Client: How does an antibody grip a site where opposite charges sit among greasy side chains, when covering a charge costs it its water? My target is a cysteine methyltransferase from the Terrabacteria group.

Target sequence: MTFDEAVYSYLLTVPKGRVVTYGMIALAIGHPRAARRVGSALHRNPRPGEIPCHRVVNREGRLAPAFAFGGQRVQADLLLSEGVPSSERDGLLFVDLNEYLWRP

Starting antibody Fv: VH: EVQLVESGGGLVQPGGSLRLSCAASGFTFSSAYMHWVRKAPGKGLEWVARIIIFYGLARYADSVKGRFTISADTSKNTAYLQMNSLRAEDTAVYYCSRSTPSISDSMDYWGQGTLVTVSS VL: DIQMTQSPSSLSASVGDRVTITCRASQDVRSWLAWYQEKPGKAPKLLIYSADKLQSGVPSRFSGSRSGTDFTLTISSLQPEDFATYYCQQSSLLLDTFGQGTKVEIK

Structure prediction before any mutation:
């Protein structure tokens, strides 16, 4: 199983209405210091719309400015469609991790 | 050049159905949000539906929810509005429009409109 | 469930006047607000996006601003071609909502 395949397999277990962080994925797949590498794997997502990359945020709950083709707005729309609102601070969007962080 | 061309409007009886088409060109269709917006006689603009084409995610105004379906065919660069159970208050000029996330879903290009008349 | 309330519903003005149109959102829509111009028999035209950004090809006499949930379209010096109906539109919460429109008429 490649690093990327491990990231995608983990993401497929994250339910609608919850988010995870890059660091949580890195830890769960046995590479606890590889959060940046997780981000790279998400950019290579071979099945957008099926593998829920939109459910991944940073450790502060921040959405990705470079998400997919439309940036954080697209990620925000996808999350909101699952009942996960975001708030704006200094032009960036954040999810409340106290409310929405997935705890498997 | 961005172009949007609506078709399929016409006269229909209450309870009938119509399908509107919006043929798009001059941009990457799969990356767009597409909308239907209507203007009834003597009324203002009313947003009807939007689809985030890449994800197939559709949303509807409450006034049409359950009766109208927005869809897109990326192989034909065409958006559709299937209108069922039509009512007299659905009489309007229907516009398709494009938006993108980079301009906060603002509608920067519009078609010419197609008239739908629902009358006995 | 977001309502956009425009004021005034109509106004009369002369060429050269400064015109201000206000749009109030019933709840926070961030800066995700646009302004459109509509003339009879034509599709609406985007003027302002993201509350205060001027669309390409739109004259600089048009400007937008935001204060909380209150948004303003200003025409600094009204021209003959600016007599039209103006709409605000919000695009938050996966739903789009237009204001009821403001008709700008010649005095």
């Amino acid at each position: 199983m490649t690093f990327d395949e491990a990231v995608y397999s983990y993401l497929l277990t994250v339910p609608k209405g919850r988010v995870v962080t890059y660091g949580m994925i890195a830890l769960a797949i046995g590479h606890p210091r590889a959060a940046r590498r997780v981000g790279s794997a998400l950019h290579r997502n071979p099945r957008p719309g099926e593998i829920p990359c939109h459910r991944v945020v940073n450790r502060e709950g921040r959405l990705a400015p470079a998400f997919a083709f439309g940036g954080q707005r697209v990620q925000a729309d996808l999350l909101l469609s699952e009942g996960v609102p975001s708030s704006e601070r200094d032009g960036l969007l954040f999810v409340d991790l106290n409310e929405y962080l997935w705890r498997p | 050049e961005v172009q949007l061309v609506e078709s399929g409007g016409g006269l229909v009886q209450p309870g009938g159905s119509l399908r509107l088409s919006c043929a798009a060109s001059g941009f990457t269709f799969s990356s767009a949000y597409m909308h239907w917006v209507r203007k009834a006689p003597g009324k203002g603009l009313e947003w009807v539906a939007r689809i985030i084409i890449f994800y197939g995610l559709a949303r509807y105004a409450d006034s049409v929810k359950g009766r109208f379906t927005i869809s897109a065919d990326t192989s034909k660069n065409t958006a559709y509005l299937q209108m069922n159970s039509l009512r007299a208050e659905d009489t309007a000029v229907y516009y398709c429009s494009r938006s993108t996330p980079s301009i906060s879903d603002s509608m920067d290009y519009w078609g010419q409109g197609t008239l739908v008349t629902v009358s006995s | 469930d977001i309502q956009m309330t425009q004021s005034p519903s109509s106004l009369s003005a002369s060429v050269g006047d400064r015109v201000t149109i206000t749009c109030r959102a019933s709840q926070d829509v961030r800066s995700w607000l646009a302004w459109y111009q509509e003339k009879p028999g034509k599709a609406p035209k985007l003027l302002i996006y993201s509350a205060d950004k001027l669309q390409s090809g739109v004259p600089s006499r048009f400007s937008g601003s935001r204060s909380g949930t209150d948004f303003t379209l200003t025409i600094s010096s009204l021209q003959p071609e600016d007599f039209a109906t103006y709409y605000c539109q919000q695009s938050s919460l996966l739903l789009d909502t237009f204001g009821q429109g403001t008709k700008v008429e010649i005095k």

Consultant: It has to offer polar partners as well as a close fit. Every structure and effect here is predicted, and none is measured. Numbering runs sequentially along each chain.

Client: What consequence does alanine in place of heavy-chain Tyr33 have for binding?

Consultant: Predicted binding becomes far weaker. This CDR-H1 tyrosine hydrogen-bonds to Asp77 on a target helix. Alanine lacks both ring and hydroxyl, and the mutant has no reliably modelled position on the target.

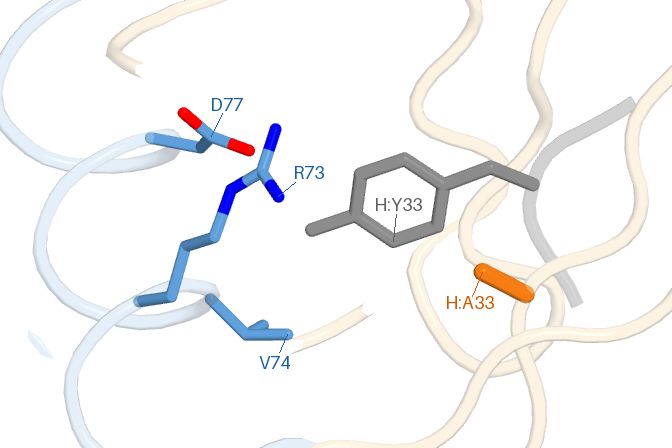
Alanine (orange) in place of heavy-chain Tyr33 (gray), with target Arg73, Val74 and Asp77 (blue). Dashes in these pictures mark polar contacts in a single prediction; some don't hold up in repeat predictions, and the text doesn't count them.

Client: Would glutamate in place of light-chain Ser91 compromise the hold?

Consultant: Yes, severely, the prediction says. Ser91 in CDR-L3 hydrogen-bonds to target Arg73 through its backbone. Glutamate leaves no convincing complex, perhaps because the site cannot accommodate it despite the complementary charge.

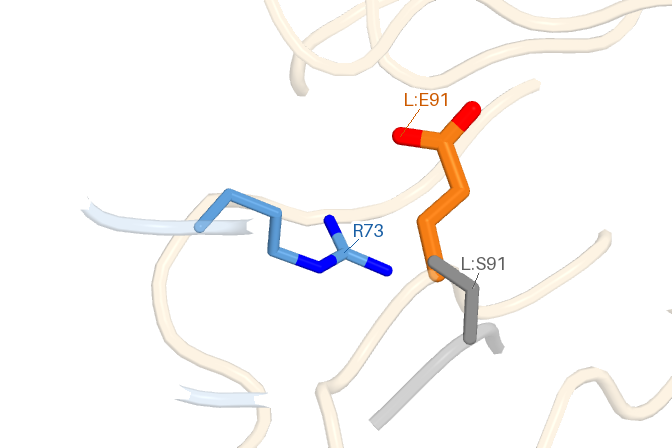
Glutamate in place of light-chain Ser91, with target Arg73.

Client: Is binding lower or higher with lysine in place of heavy-chain Pro101?

Consultant: Much lower, as modelled. This CDR-H3 proline nestles against target Phe69, Gly70, Arg73 and Val74. No dependable arrangement emerges with lysine, which may loosen the loop or repel Arg73.

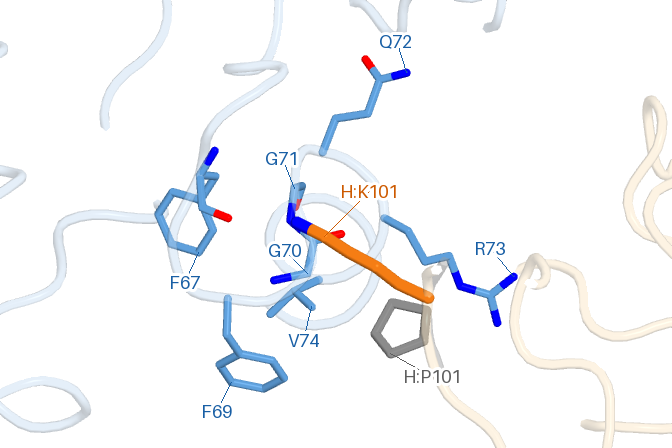
Lysine in place of heavy-chain Pro101, overlaid on the earlier pose, with target Phe69, Gly70, Arg73 and Val74.

Client: What's valine in place of heavy-chain Ser31 likely to do?

Consultant: Likely nothing to predicted binding. Either residue rests against Phe69 in a target loop, so the starting design remains the incumbent.

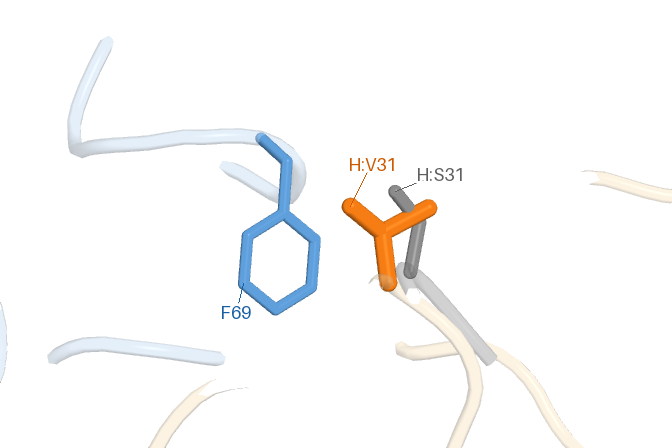
Valine in place of heavy-chain Ser31, with target Phe69.

Client: What follows from glutamine in place of heavy-chain Pro101?

Consultant: Computed binding becomes far weaker, and proline's packing gives way to an uncertain placement. Since neutral glutamine suffers like lysine, proline's compactness or rigidity probably matters.

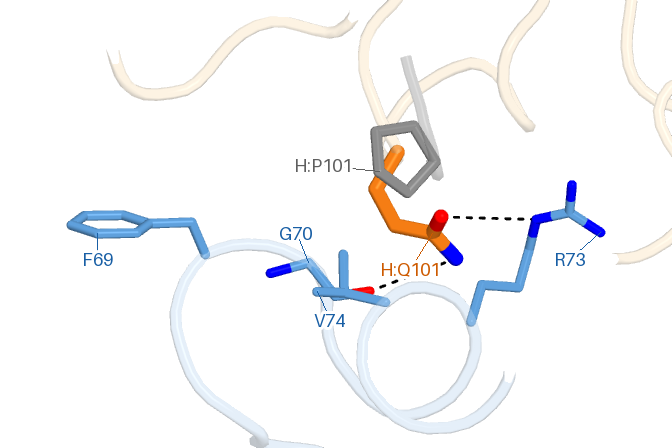
Glutamine in place of heavy-chain Pro101, with target Phe69, Gly70, Arg73 and Val74.

Client: Would phenylalanine in place of heavy-chain Tyr33 loosen the grip?

Consultant: Yes, a large loss is predicted, with no trustworthy complex. Only the hydroxyl is removed, which suggests that its bond to target Asp77 is important.

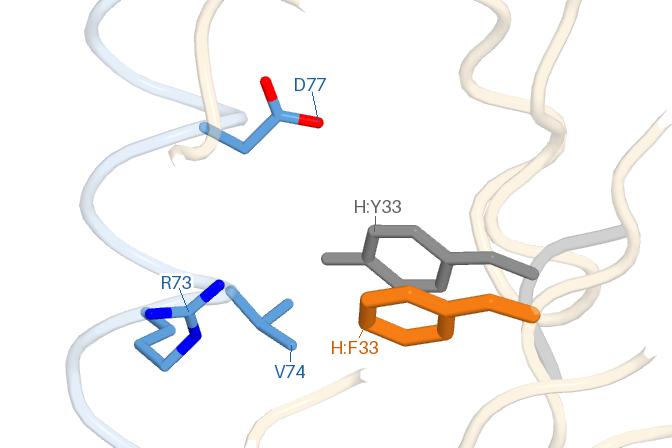
Phenylalanine in place of heavy-chain Tyr33, with target Arg73, Val74 and Asp77.

Client: Is binding lower or higher with tryptophan in place of heavy-chain Tyr33 and valine in place of heavy-chain Phe54?

Consultant: Far lower, by prediction. The bond to target Asp77 and Phe54's packing against target Pro48 and Phe69 are both at stake. The mutant cannot be placed reliably, and neither substitution can be blamed alone.

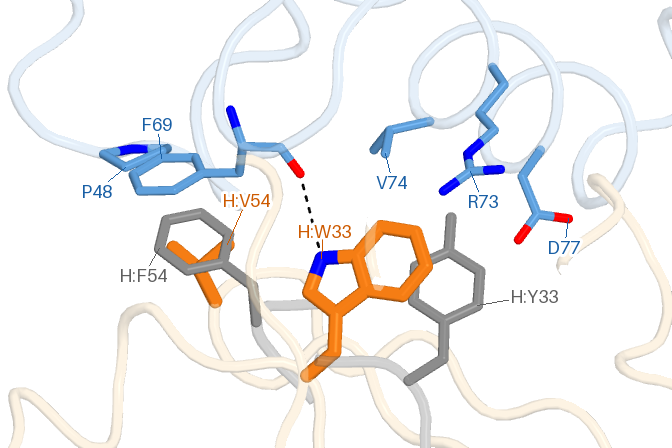
Tryptophan and valine in place of heavy-chain Tyr33 and Phe54, with target Pro48, Phe69 and Asp77.

Client: What's valine in place of light-chain Leu93 likely to do?

Consultant: Diminish predicted binding sharply. Leucine reaches target Leu80, whereas the shorter valine may fall short. With the mutant's placement unresolved, that remains an inference.

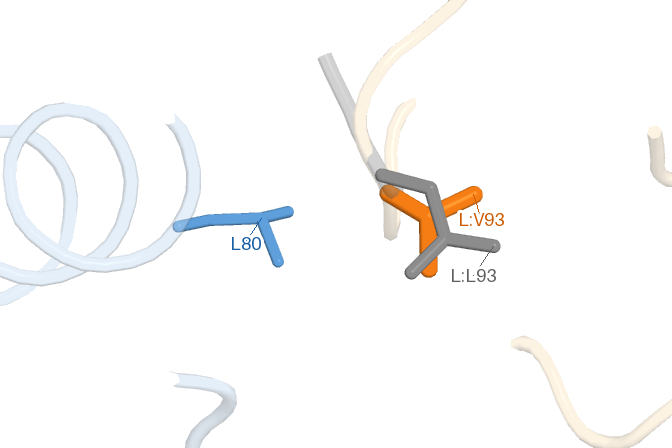
Valine in place of light-chain Leu93, overlaid on the earlier pose, with target Leu80.

Client: What consequence does asparagine in place of heavy-chain Tyr55 have?

Consultant: Modelled binding becomes much weaker. This CDR-H2 ring covers target Gly49, Val74 and Leu78. Small, polar asparagine probably cannot cover that nonpolar patch, and no credible complex results.

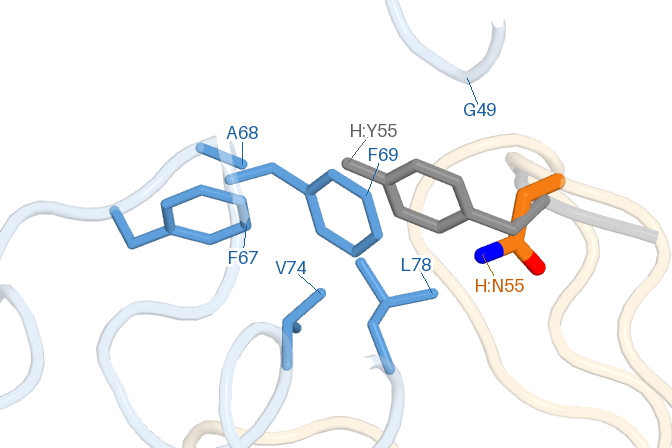
Asparagine in place of heavy-chain Tyr55, overlaid on the earlier pose, with target Gly49, Val74 and Leu78.

Client: Would phenylalanine in place of heavy-chain Ser104, with aspartate in place of light-chain Ser91, compromise the hold?

Consultant: Yes, the expected loss is large. Both serines hydrogen-bond to target Arg73 through their backbones. The mutant has no clear fit; added bulk, charge or both could be responsible.

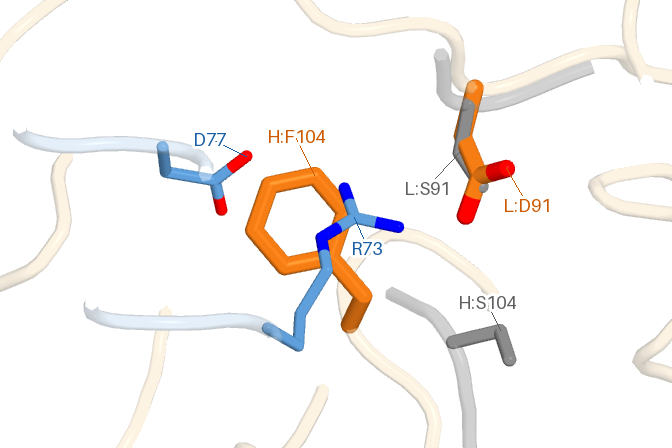
Phenylalanine and aspartate in place of heavy-chain Ser104 and light-chain Ser91, overlaid on the earlier pose, with target Arg73 and Asp77.

Client: Is binding lower or higher with threonine in place of both those serines?

Consultant: Far lower, as computed, with the complex again uncertain. Threonine keeps the hydroxyl, but its branching may disturb either backbone's approach to target Arg73.

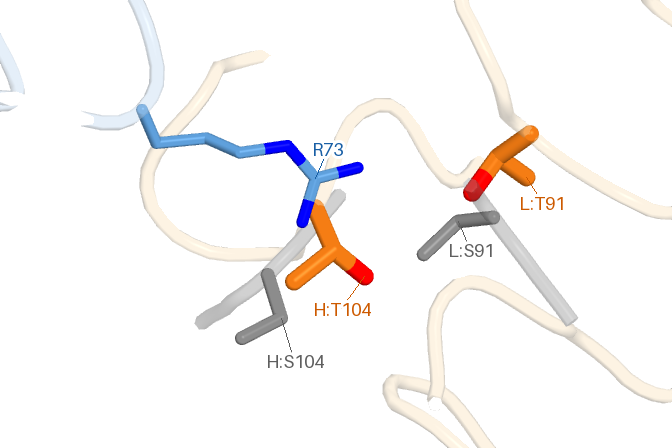
Threonines in place of light-chain Ser91 and heavy-chain Ser104, with target Arg73.

Client: What's tyrosine in place of heavy-chain Ser31 likely to do?

Consultant: Enhance predicted binding, making this mutant the incumbent. The partner is still target Phe69, but an aromatic ring plausibly offers it more surface than serine or valine does.

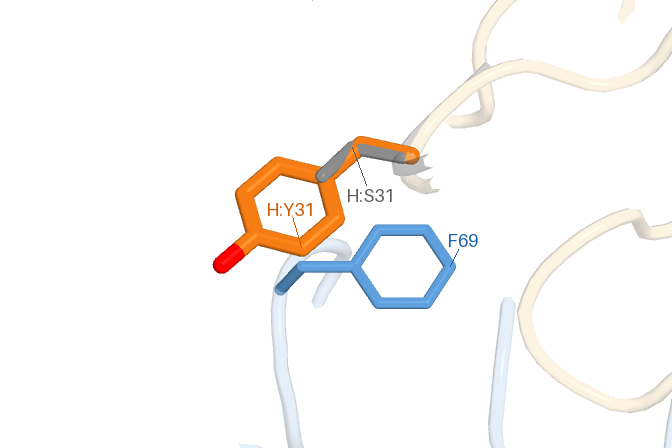
Tyrosine in place of heavy-chain Ser31, with target Phe69.

Client: What follows from leucine in place of heavy-chain Ile52 plus tyrosine in place of heavy-chain Asp105?

Consultant: Predicted binding becomes stronger, and both carry forward. Ile52 only grazes target Asp77, whereas leucine lies against target Phe69. Position 105 trades a salt bridge with target Arg73 for packing against Arg73 and Val74 and a hydrogen bond to Gly70's backbone.

Elsewhere, heavy-chain Arg50, Leu57 and Arg59 gain contacts with target Asp77, while heavy-chain Pro101 loses much of its packing. Neither substitution can take sole credit.

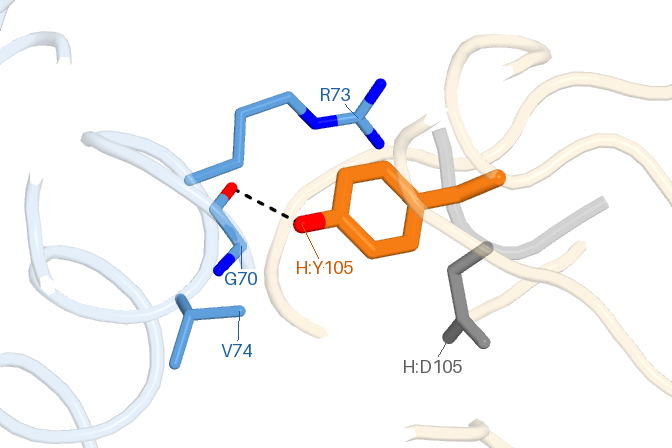
Tyrosine in place of heavy-chain Asp105, with target Gly70, Arg73 and Val74.

Client: Would methionine in place of heavy-chain Tyr33 weaken the hold?

Consultant: Yes, greatly, in the prediction. Methionine merely brushes target Asp77, without the hydrogen bond. Contacts elsewhere with target Gly70, Arg73 and Leu93 also vanish, suggesting that Tyr33 steadies the wider interface.

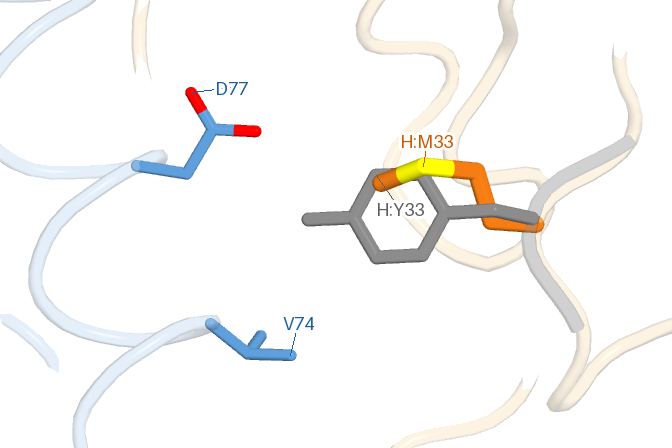
Methionine in place of heavy-chain Tyr33, with target Val74 and Asp77.

Client: Is binding lower or higher with methionine in place of heavy-chain Arg50?

Consultant: Higher, as modelled, giving a new incumbent. Arginine's salt bridge to target Asp77 disappears, and methionine finds no lasting partner. Heavy-chain Arg59 and Ser104 also lose bonds, but light-chain Leu93 gains packing against target Leu80, and light-chain Leu94 against target Asp77 and Ser81. Arg50 sits near target Arg73 in the starting design, so relief of repulsion may contribute.

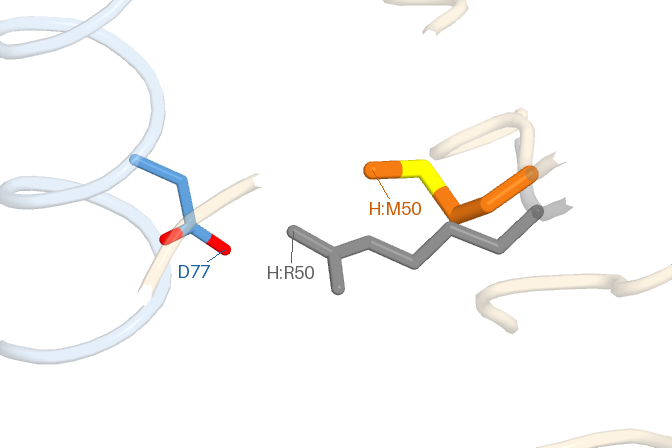
Methionine in place of heavy-chain Arg50, with target Asp77.

Client: What's asparagine in place of heavy-chain Tyr105 likely to do?

Consultant: Enhance computed binding, so it is kept. The bond to target Gly70 goes, but asparagine still lies against target Arg73 and adds a hydrogen bond to Asp77. Heavy-chain Pro101 also regains contact with Arg73. A compact, neutral amide seems to suit this charged pair.

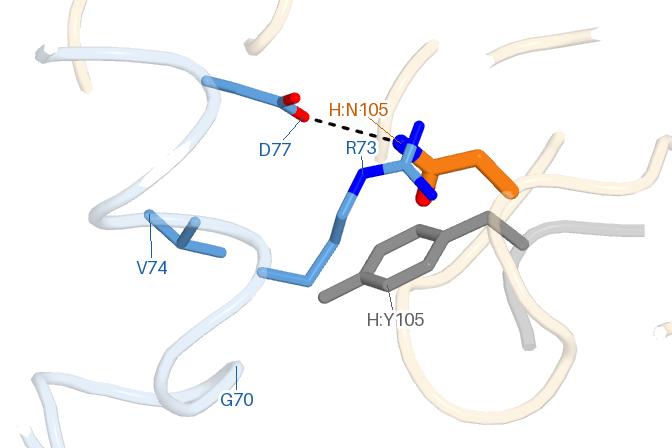
Asparagine in place of heavy-chain Tyr105, with target Gly70, Arg73, Val74 and Asp77.

Client: What consequence does glutamine in place of light-chain Arg30 have?

Consultant: Essentially none is predicted, and the incumbent stays. This CDR-L1 position shifts its hydrogen bond from the backbone of target Ser86 to that of Glu88, which light-chain Ser31 now also engages. The exchange appears even.

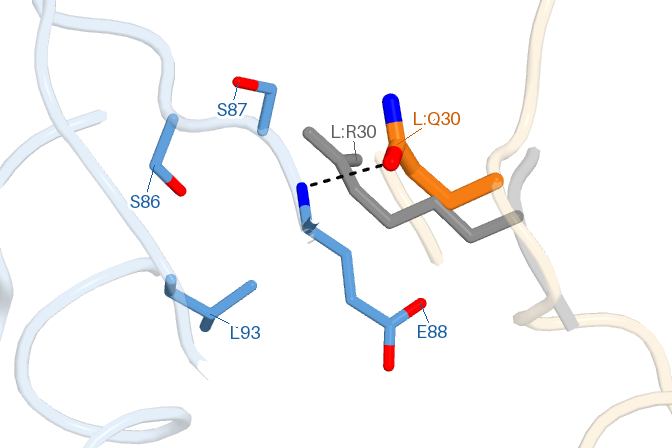
Glutamine in place of light-chain Arg30, with target Ser86, Ser87, Glu88 and Leu93.

Client: Would serine in place of heavy-chain Tyr31, with glutamine in place of light-chain Arg30, compromise the hold?

Consultant: Yes, predicted binding weakens. Serine still touches target Phe69, while glutamine meets target Ser87 and bonds to Glu88's backbone. Because glutamine alone changes little, losing the tyrosine ring is the likelier cause.

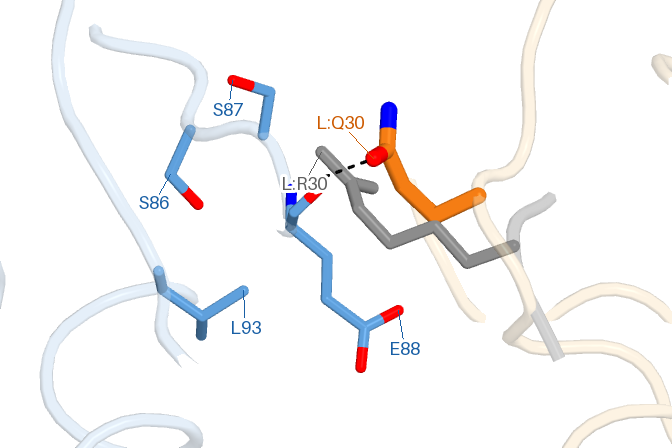
Glutamine in place of light-chain Arg30 in the double mutant, with target Ser86, Ser87 and Glu88.

Client: Which design is best overall?

Consultant: The one with heavy-chain Tyr31, Met50, Leu52 and Asn105 and an unchanged light chain. It is predicted to bind far better than the start.

Its sequence: VH: EVQLVESGGGLVQPGGSLRLSCAASGFTFSYAYMHWVRKAPGKGLEWVAMILIFYGLARYADSVKGRFTISADTSKNTAYLQMNSLRAEDTAVYYCSRSTPSISNSMDYWGQGTLVTVSS VL: DIQMTQSPSSLSASVGDRVTITCRASQDVRSWLAWYQEKPGKAPKLLIYSADKLQSGVPSRFSGSRSGTDFTLTISSLQPEDFATYYCQQSSLLLDTFGQGTKVEIK

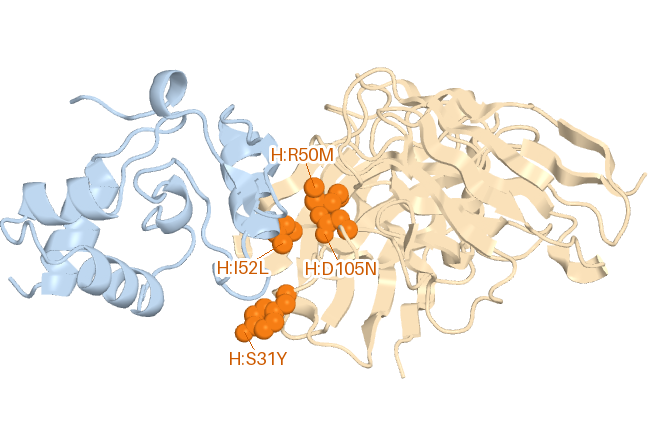
The final complex, with target pale blue, binder pale orange and side chains differing from the start as orange spheres.

Client: So what does this target want from a binder?

Consultant: The predictions favor neutral hydrogen-bonding partners for its central charges: heavy-chain Tyr33 and Asn105 for target Asp77, and the backbone of light-chain Ser91 for target Arg73, with compact heavy-chain Pro101 and aromatic light-chain Trp32 alongside.

Around that core, they favor broad nonpolar cover. Heavy-chain Tyr31, Leu52, Phe54 and Tyr55 surround target Phe69, while light-chain Leu93 and Leu94 meet target Leu80.

They argue against replacing heavy-chain Tyr33 or Pro101, shrinking heavy-chain Tyr55 or light-chain Leu93, and enlarging light-chain Ser91. At heavy-chain position 50 they prefer methionine to arginine, even at the price of a salt bridge.